# Reading a minibinder interface through its mutations

The target is an Actinomycetes protein containing an Activator of Hsp90 ATPase homologue 1/2-like C-terminal domain. Its binding site consists mostly of loops beside a stretch of helix.

Target sequence: MSTDQQPGHLDASSPDDTLDDTPAADAVVREVVVACSVDHAFEVFTAGIDRWWIRRHHLLDGELAEIGIEPEVDGRVWERSQSGAECTFGRVLAWQPPTVFAFSWQIGPDWAPPAPDAPGSRVSVRFTAVPGGTRVRLVHDQLAAHGEGWDTLYGAVGADGGWAALLRQFAATC

The starting design is a helical minibinder of 65 residues: RRPSAYYYMRLAAKIMKEAKKLGMSFREYMALLIRAGRLSPEEAEFIAYFFFSEEEREYFLREAR

The two are predicted to dock like this:
């Protein structure tokens, strides 16, 4: 069956194992299918993030000038205001073009620019070829890392205006 | 000058915490605050747009007027 090649180290799991995709109960999961290649979807999601990120979604005072991702593990996920101020709100956790991108989300329930050592939850994005295009699946988990109030953050990023709205903008840009 | 979405997320987080403390759903407590006039029309509109379906948004926006 599907667990034959990845005996999960003393764990071995399910029919497919072993990259276990079952999201935790407190995860937000959103998915779109876009009519473009895996390589293109990855590039639009990452290098092209500023083209689709909703402009009202920003931490710094003033208008959002740019949002960006440094394309490497430990790279910054950052925003810059039109005043020139910048903040980092995440770090790249996985960079495996064109199929996997993951980053920490350091924005806590206070929705303020995070301290450099603020705890981070995890946003994982997987790009999989399917007939007619690419399935892009986003999982935001480990939200309890933010401590008190994490459930309000879960509610916000899981709301219609959270990742669902952002992924619709991403899909429209592909 | 319009506040960022994250200003409204801070407000929504406060509402969610209070709802939980009162044993109410976010939706129920939000409706109570709108009916009591304790959210401005702009606050009610943004939070409803962000958190609720189109049908629910129409309901809450009418309650805010």
């Amino acid at each position: 069956m599907s667990t034959d090649q990845q005996p999960g180290h003393l764990d071995a799991s399910s029919p497919d194992d072993t990259l276990d995709d079952t999201p935790a109960a407190d995860a937000v999961v959103r998915e779109v299918v876009v009519a473009c290649s895996v390589d293109h979807a990855f590039e639009v999601f990452t290098a092209g993030i500023d083209r689709w990120w909703i402009r009202r979604h920003h931490l710094l005072d003033g208008e959002l000038a740019e949002i960006g991702i440094e394309p490497e593990v430990d790279g910054r996920v950052w925003e810059r205001s039109q005043s020139g101020a910048e903040c980092t709100f995440g770090r790249v956790l996985a960079w495996q073009p064109p199929t996997v991108f993951a980053f920490s989300w350091q924005i806590g329930p206070d929705w303020a620019p995070p301290a450099p050592d603020a705890p981070g939850s995890r946003v994982s994005v997987r790009f999989t070829a399917v007939p007619g295009g690419t399935r892009v699946r986003l999982v935001h988990d480990q939200l309890a890392a933010h401590g008190e109030g994490w459930d309000t953050l879960y509610g916000a990023v899981g709301a219609d205006g959270g990742w669902a709205a952002l992924l619709r903008q991403f899909a429209a840009t592909c | 000058r319009r506040p960022s979405a994250y200003y409204y997320m801070r407000l929504a987080a406060k509402i969610m915490k209070e709802a939980k403390k009162l044993g109410m759903s976010f939706r129920e407590y939000m409706a109570l605050l709108i009916r009591a006039g304790r959210l401005s029309p702009e606050e009610a509109e943004f939070i409803a747009y962000f958190f609720f379906s189109e049908e629910e948004r129409e309901y809450f926006l009418r309650e805010a007027r």

At the outset, the binder's N-terminal loop and first helix run along target residues Arg56 to Leu59, Trp111 and Thr152, while its third helix covers a small-residue patch formed by the target's Ala156, Ala159, Gly161 and Gly162. All structures and outcomes here come from computation, not experiment. Each mutant is built on the running best and compared with it.

## 1. Phe50Asn and Phe52Tyr

Do Phe50Asn and Phe52Tyr leave the target more firmly bound? No, less firmly in the prediction, so the starting design stays.

Phe50, in the binder's third helix, covers the target's alanine and glycine patch and makes a backbone hydrogen bond to Gly161. Asn50 only grazes that patch, loop residue 52 loses its faint contact with target Asp160, and the binder shifts. Losing the ring at 50 plausibly matters most, though the mutations are not separated.

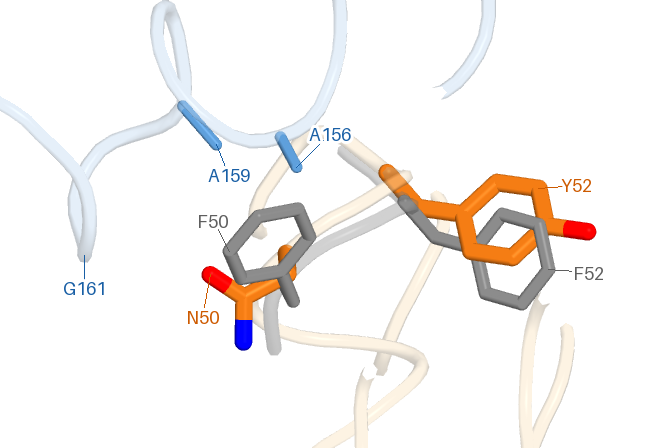
Phe50Asn and Phe52Tyr, with the old binder overlaid on the new pose, old side chains in gray, new ones in orange, and target Ala156, Ala159 and Gly161 in blue. The close-ups each come from a single predicted structure, whose polar contacts are dashed; the description keeps to bonds found in a majority of the models.

## 2. Arg2His and Ala13Trp

Is binding preserved with Arg2His and Ala13Trp? No, predicted binding falls, and neither is kept.

Binder Arg2 rests against target Arg56 despite their like charges, whereas His2 makes no lasting contact. In the first helix, Trp13 reaches beyond target Thr152 to Pro109 and Asp110, but the binder moves and its Phe50 loses the bond to target Gly161. The bulky ring may gain contacts at the expense of overall fit.

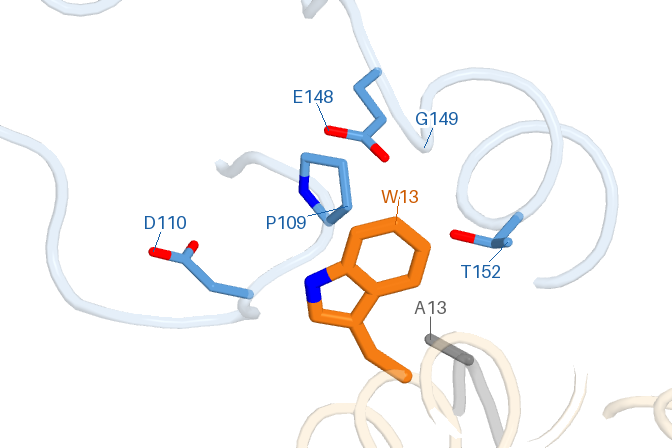
Ala13Trp with target Pro109, Asp110, Glu148, Gly149 and Thr152.

## 3. Met9Leu

Could Met9Leu weaken the interaction? Unlikely: it is predicted to strengthen it greatly, and this mutant becomes the running best.

Both side chains sit in the first helix against target Trp111, and binder Arg10 actually loses its packing against target Asp110 and Trp111. The contacts therefore don't explain the gain. Leucine is less flexible than methionine, so it may pay a smaller price for settling against the ring.

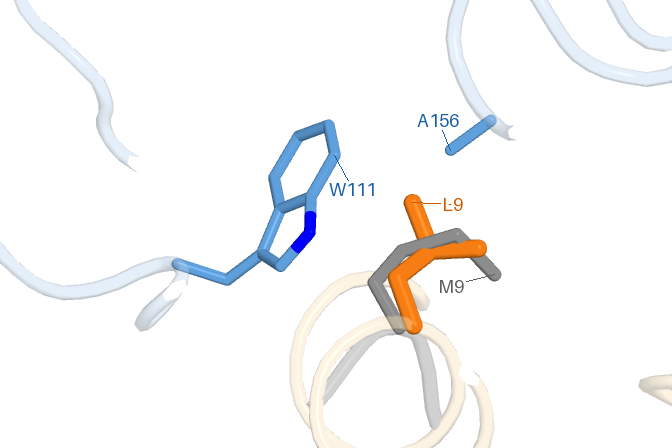
Met9Leu with target Trp111 and Ala156.

## 4. Tyr6Trp and Phe46Val

What are Tyr6Trp and Phe46Val likely to do to binding? They are expected to diminish it sharply, and both are dropped.

Binder Tyr6 nestles among target His57, His58, Leu59 and Trp111, while Phe46 in the third helix leans on target Arg56. The mutant cannot be placed reliably, so its contacts are unknown. Crowding at 6 or lost reach at 46 could be responsible.

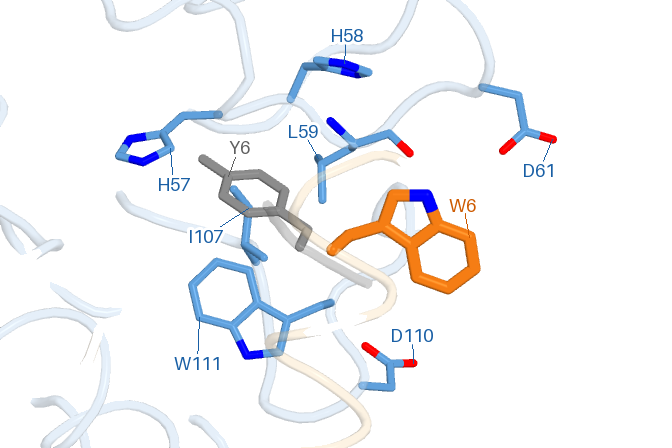
Tyr6Trp with target residues including His57, His58, Leu59 and Trp111.

## 5. Lys17Met and Tyr59Ile

A quick check on Lys17Met and Tyr59Ile: gain, loss or wash? A predicted gain, and both join Leu9 in the running best.

Lys17 has no stable partner on the target, but Met17 lies against target Gly149 and Thr152, extending the first helix's footprint. Binder Arg10 also regains its packing. Position 59, in the fourth helix, holds no target contact either way, so Met17 is the likelier contributor, although it is not tested alone.

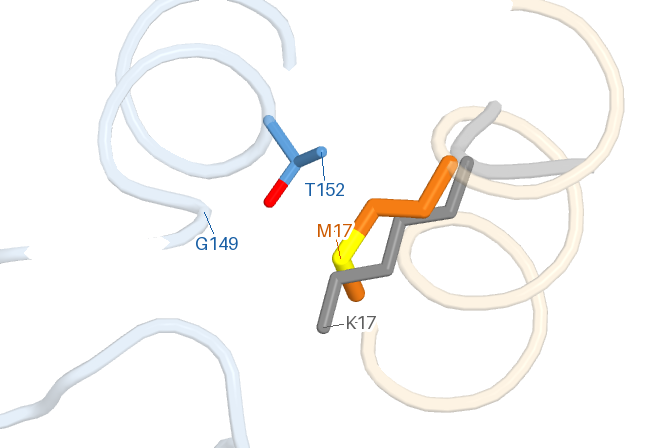
Lys17Met with target Gly149 and Thr152.

## 6. Ala36Glu

Is it true that the Ala36Glu mutant binds more poorly? No, computed binding is comparable, and the running best stands.

Neither residue engages the target from the binder's second helix, which probably explains why the added charge matters so little.

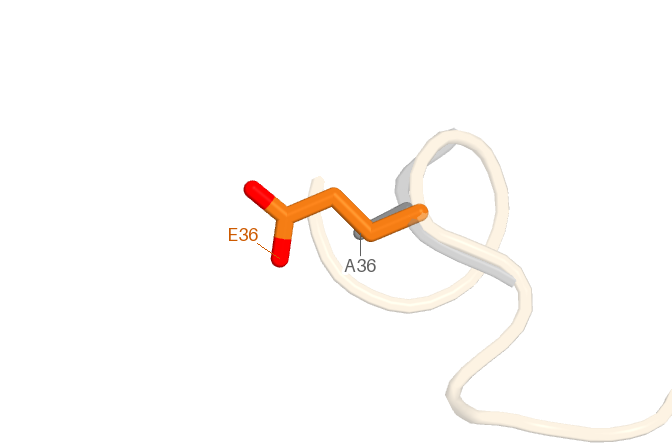
Ala36Glu, with no target residue near enough to draw.

## 7. Phe50Tyr

Does Phe50Tyr hold the target more firmly? No, about as firmly in the model, so Phe50 stays.

Tyrosine still covers target Ala156, Ala159 and Gly161. It adds a hydrogen bond to the Ala156 backbone but loses contact with Gly162. The ring seems to be what counts, and the new bond may only repay the cost of taking a hydroxyl out of water.

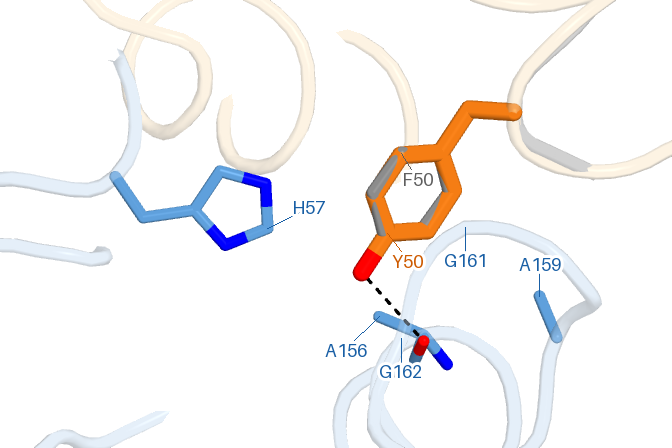
Phe50Tyr with target His57, Ala156, Ala159, Gly161 and Gly162.

## 8. Ala13Met

Is binding preserved with Ala13Met? No, it is predicted to drop steeply, and alanine remains.

Met13 keeps the contact with target Thr152 and adds Pro109, while binder Phe50 gains a backbone bond to target Asp160. Those additions don't account for the loss. Together with the earlier tryptophan mutant, the result suggests that the helix needs a small residue here to sit properly.

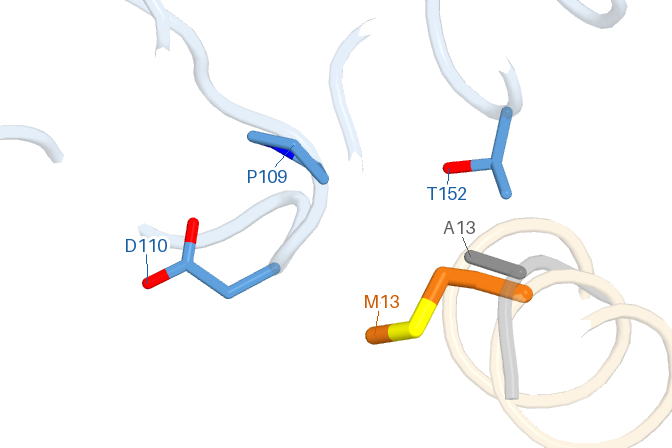
Ala13Met with target Pro109, Asp110 and Thr152.

## 9. Ala5Met and Met16Gly

Could Ala5Met and Met16Gly weaken the interaction? Yes, the prediction is much weaker binding, and the pair is discarded.

Met5 still touches target Arg56 and His57 but lacks alanine's backbone bond to Arg56, and binder Ser4 and Tyr6 lose contacts with the same loop. Gly16 gives up target Thr152 and may also loosen the first helix, as glycine often does. Either mutation could be to blame.

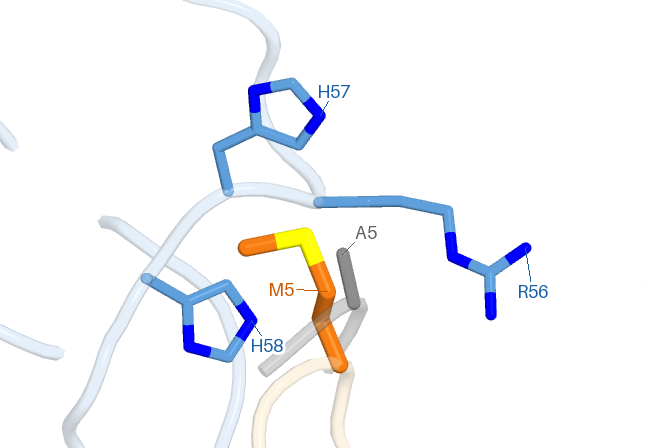
Ala5Met with target Arg56, His57 and His58.

## 10. Ala5Trp

What is Ala5Trp likely to do to binding? The model has it diminishing greatly, so Ala5 is retained.

Trp5 preserves alanine's contacts and adds target Ile54, but binder Phe46 comes away from target Arg56. A large ring at the start of the first helix may disturb how the binder fits around that arginine.

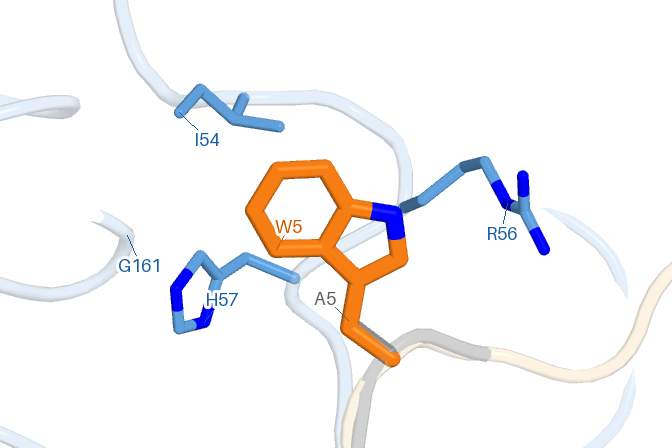
Ala5Trp with target Ile54, Arg56, His57 and Gly161.

## 11. Leu9Glu and Ser53Thr

Leu9Glu with Ser53Thr: gain, loss or wash? A large predicted loss, so neither carries forward.

Glu9 still meets target Trp111, but puts a charge where leucine offered a nonpolar surface. Binder loop residue 53 stops brushing target Asp160, and binder Phe50 loses target Gly162. The glutamate looks the likelier cause, though this pair alone cannot show it.

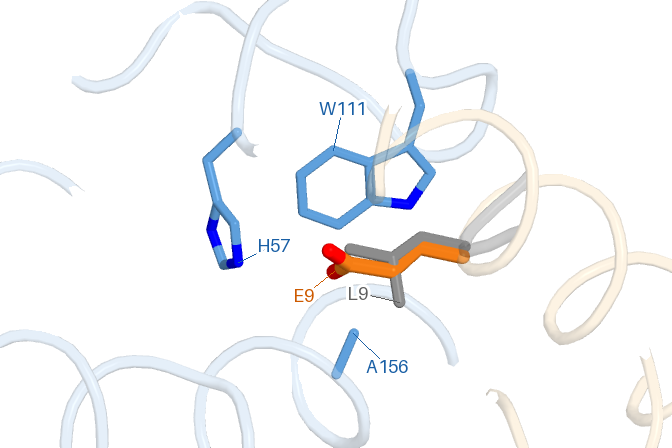
Leu9Glu with target His57, Trp111 and Ala156.

## 12. Leu9Glu

Is it true that Leu9Glu by itself binds more poorly than the running best? Yes, far more poorly by computation, and Leu9 stays.

Again Glu9 touches target Trp111 and binder Phe50 loses target Gly162. The glutamate is thus sufficient without Ser53Thr, probably because stripping water from a carboxylate beside an aromatic ring is costly.

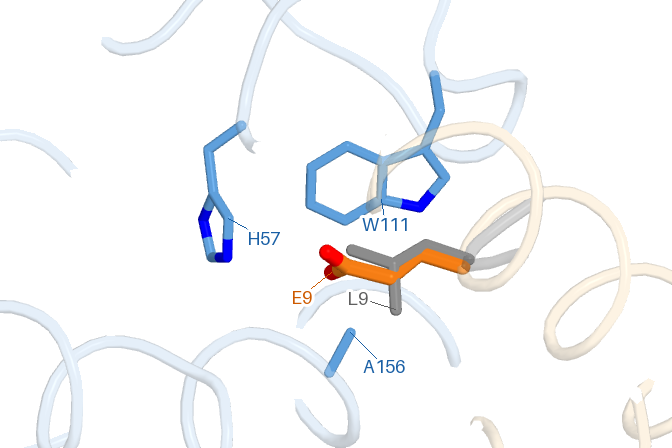
Leu9Glu alone, with target His57, Trp111 and Ala156.

## 13. Ala5Thr

Does Ala5Thr leave the target more firmly bound? No, predicted binding is about level, and the running best is unchanged.

Thr5 keeps the backbone bond to target Arg56 and trades packing against that residue for further hydrogen bonds, to its backbone and to target His57. Binder Leu9 also picks up target Ala156. A modest side chain apparently fits, but the extra bonds bring no clear benefit.

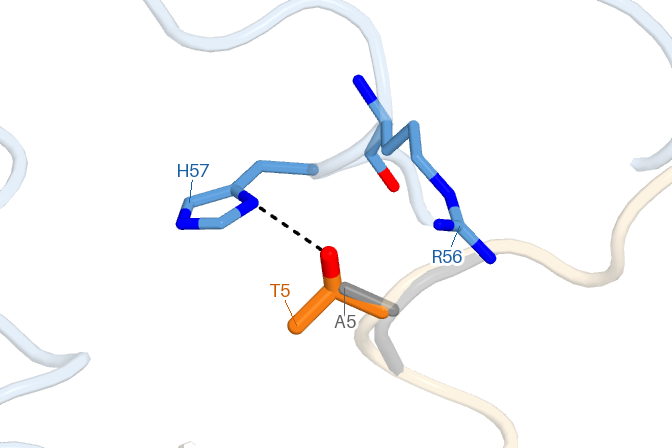
Ala5Thr with target Arg56 and His57.

## 14. Arg2Gln and Phe50Tyr

Is binding preserved with Arg2Gln and Phe50Tyr? Yes, essentially preserved in the prediction, though neither is adopted.

Gln2 replaces the like-charge pairing with target Arg56 by a hydrogen bond, and Tyr50 again bonds to the backbone of target Ala156. Since Phe50Tyr alone is also neutral, the repulsion at position 2 seems to cost little, perhaps because water screens it.

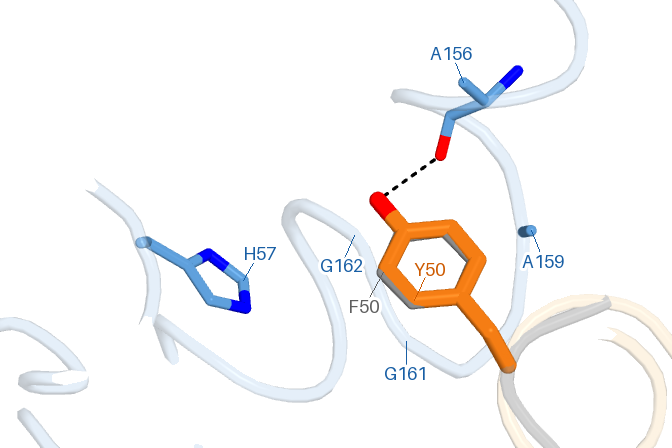
Phe50Tyr in the double mutant, with target His57, Ala156, Ala159, Gly161 and Gly162.

## 15. Tyr6Thr

Could Tyr6Thr weaken the interaction? Yes, it is expected to, so tyrosine is kept.

Thr6 reaches target Leu59 and Trp111 but no longer His57 or His58, and binder Ser4 loses its hydrogen bond to that His58. The tyrosine ring appears to span two target loops more fully than threonine can.

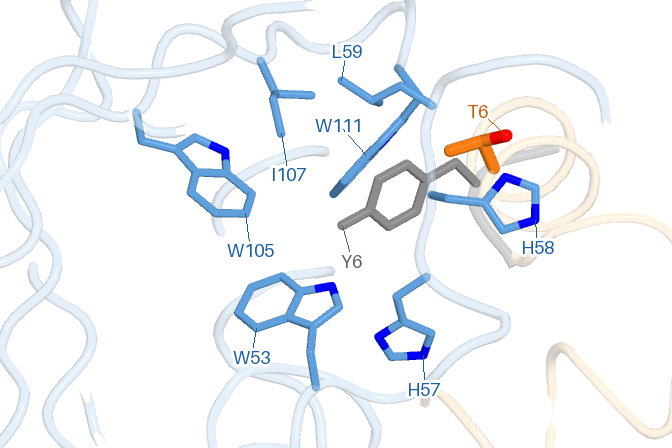
Tyr6Thr with target residues including His57, His58, Leu59 and Trp111.

## 16. Pro3Tyr and Ser4Ile

What are Pro3Tyr and Ser4Ile likely to do to binding? They are predicted to diminish it, and both are set aside.

In the binder's N-terminal loop, Tyr3 retains proline's backbone bond to target Arg56. Ile4 touches target His58 but lacks serine's hydrogen bond to its backbone, and binder Arg2 stops packing against target Arg56. The missing hydroxyl or the loss of proline's rigidity could explain the result.

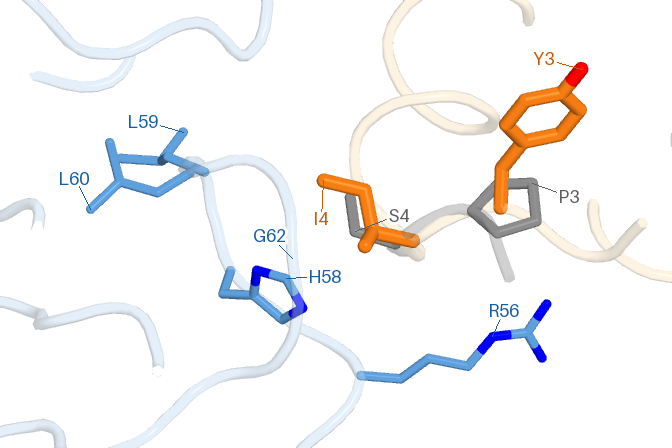
Ser4Ile and Pro3Tyr with target Arg56, His58, Leu59, Leu60 and Gly62.

## What this target wants

The best design overall carries Met9Leu, Lys17Met and Tyr59Ile, and is predicted to bind far better than the start, with a confidently modelled interface.

Final sequence: RRPSAYYYLRLAAKIMMEAKKLGMSFREYMALLIRAGRLSPEEAEFIAYFFFSEEEREIFLREAR

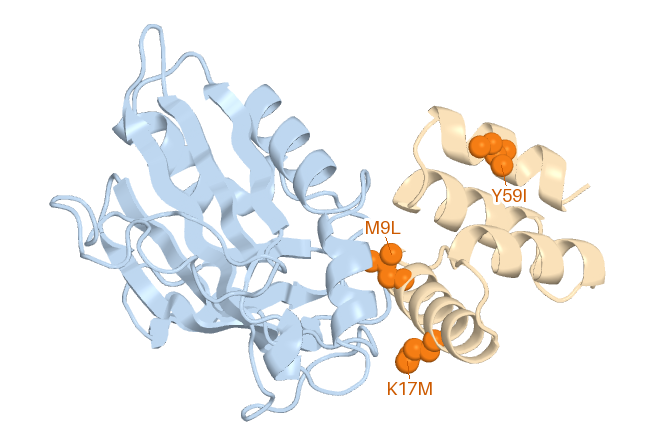
The final complex, with the target pale blue, the binder pale orange, and side chains that differ from the start as orange spheres.

The predictions favor a closely fitted first helix on the binder. Tyr6 spans target His57 to Leu59 and Trp111, while leucine at 9, the clearest single improvement, lies against that same tryptophan. Met16 and Met17 offer nonpolar surface to target Thr152, though neither is tested alone. In the third helix, phenylalanine or tyrosine at 50 suits the target's alanine and glycine patch. Binder Ser4 and Phe46 help hold the target loop around Arg56, and binder Lys20 forms an untested salt bridge with target Asp151.

The predictions also favor keeping small binder residues small: alanine or threonine at 5, and alanine at 13. They argue against bulk at either position, a negative charge at 9 and a short side chain at 6. On this surface, a good nonpolar fit appears to count for more than extra hydrogen bonds.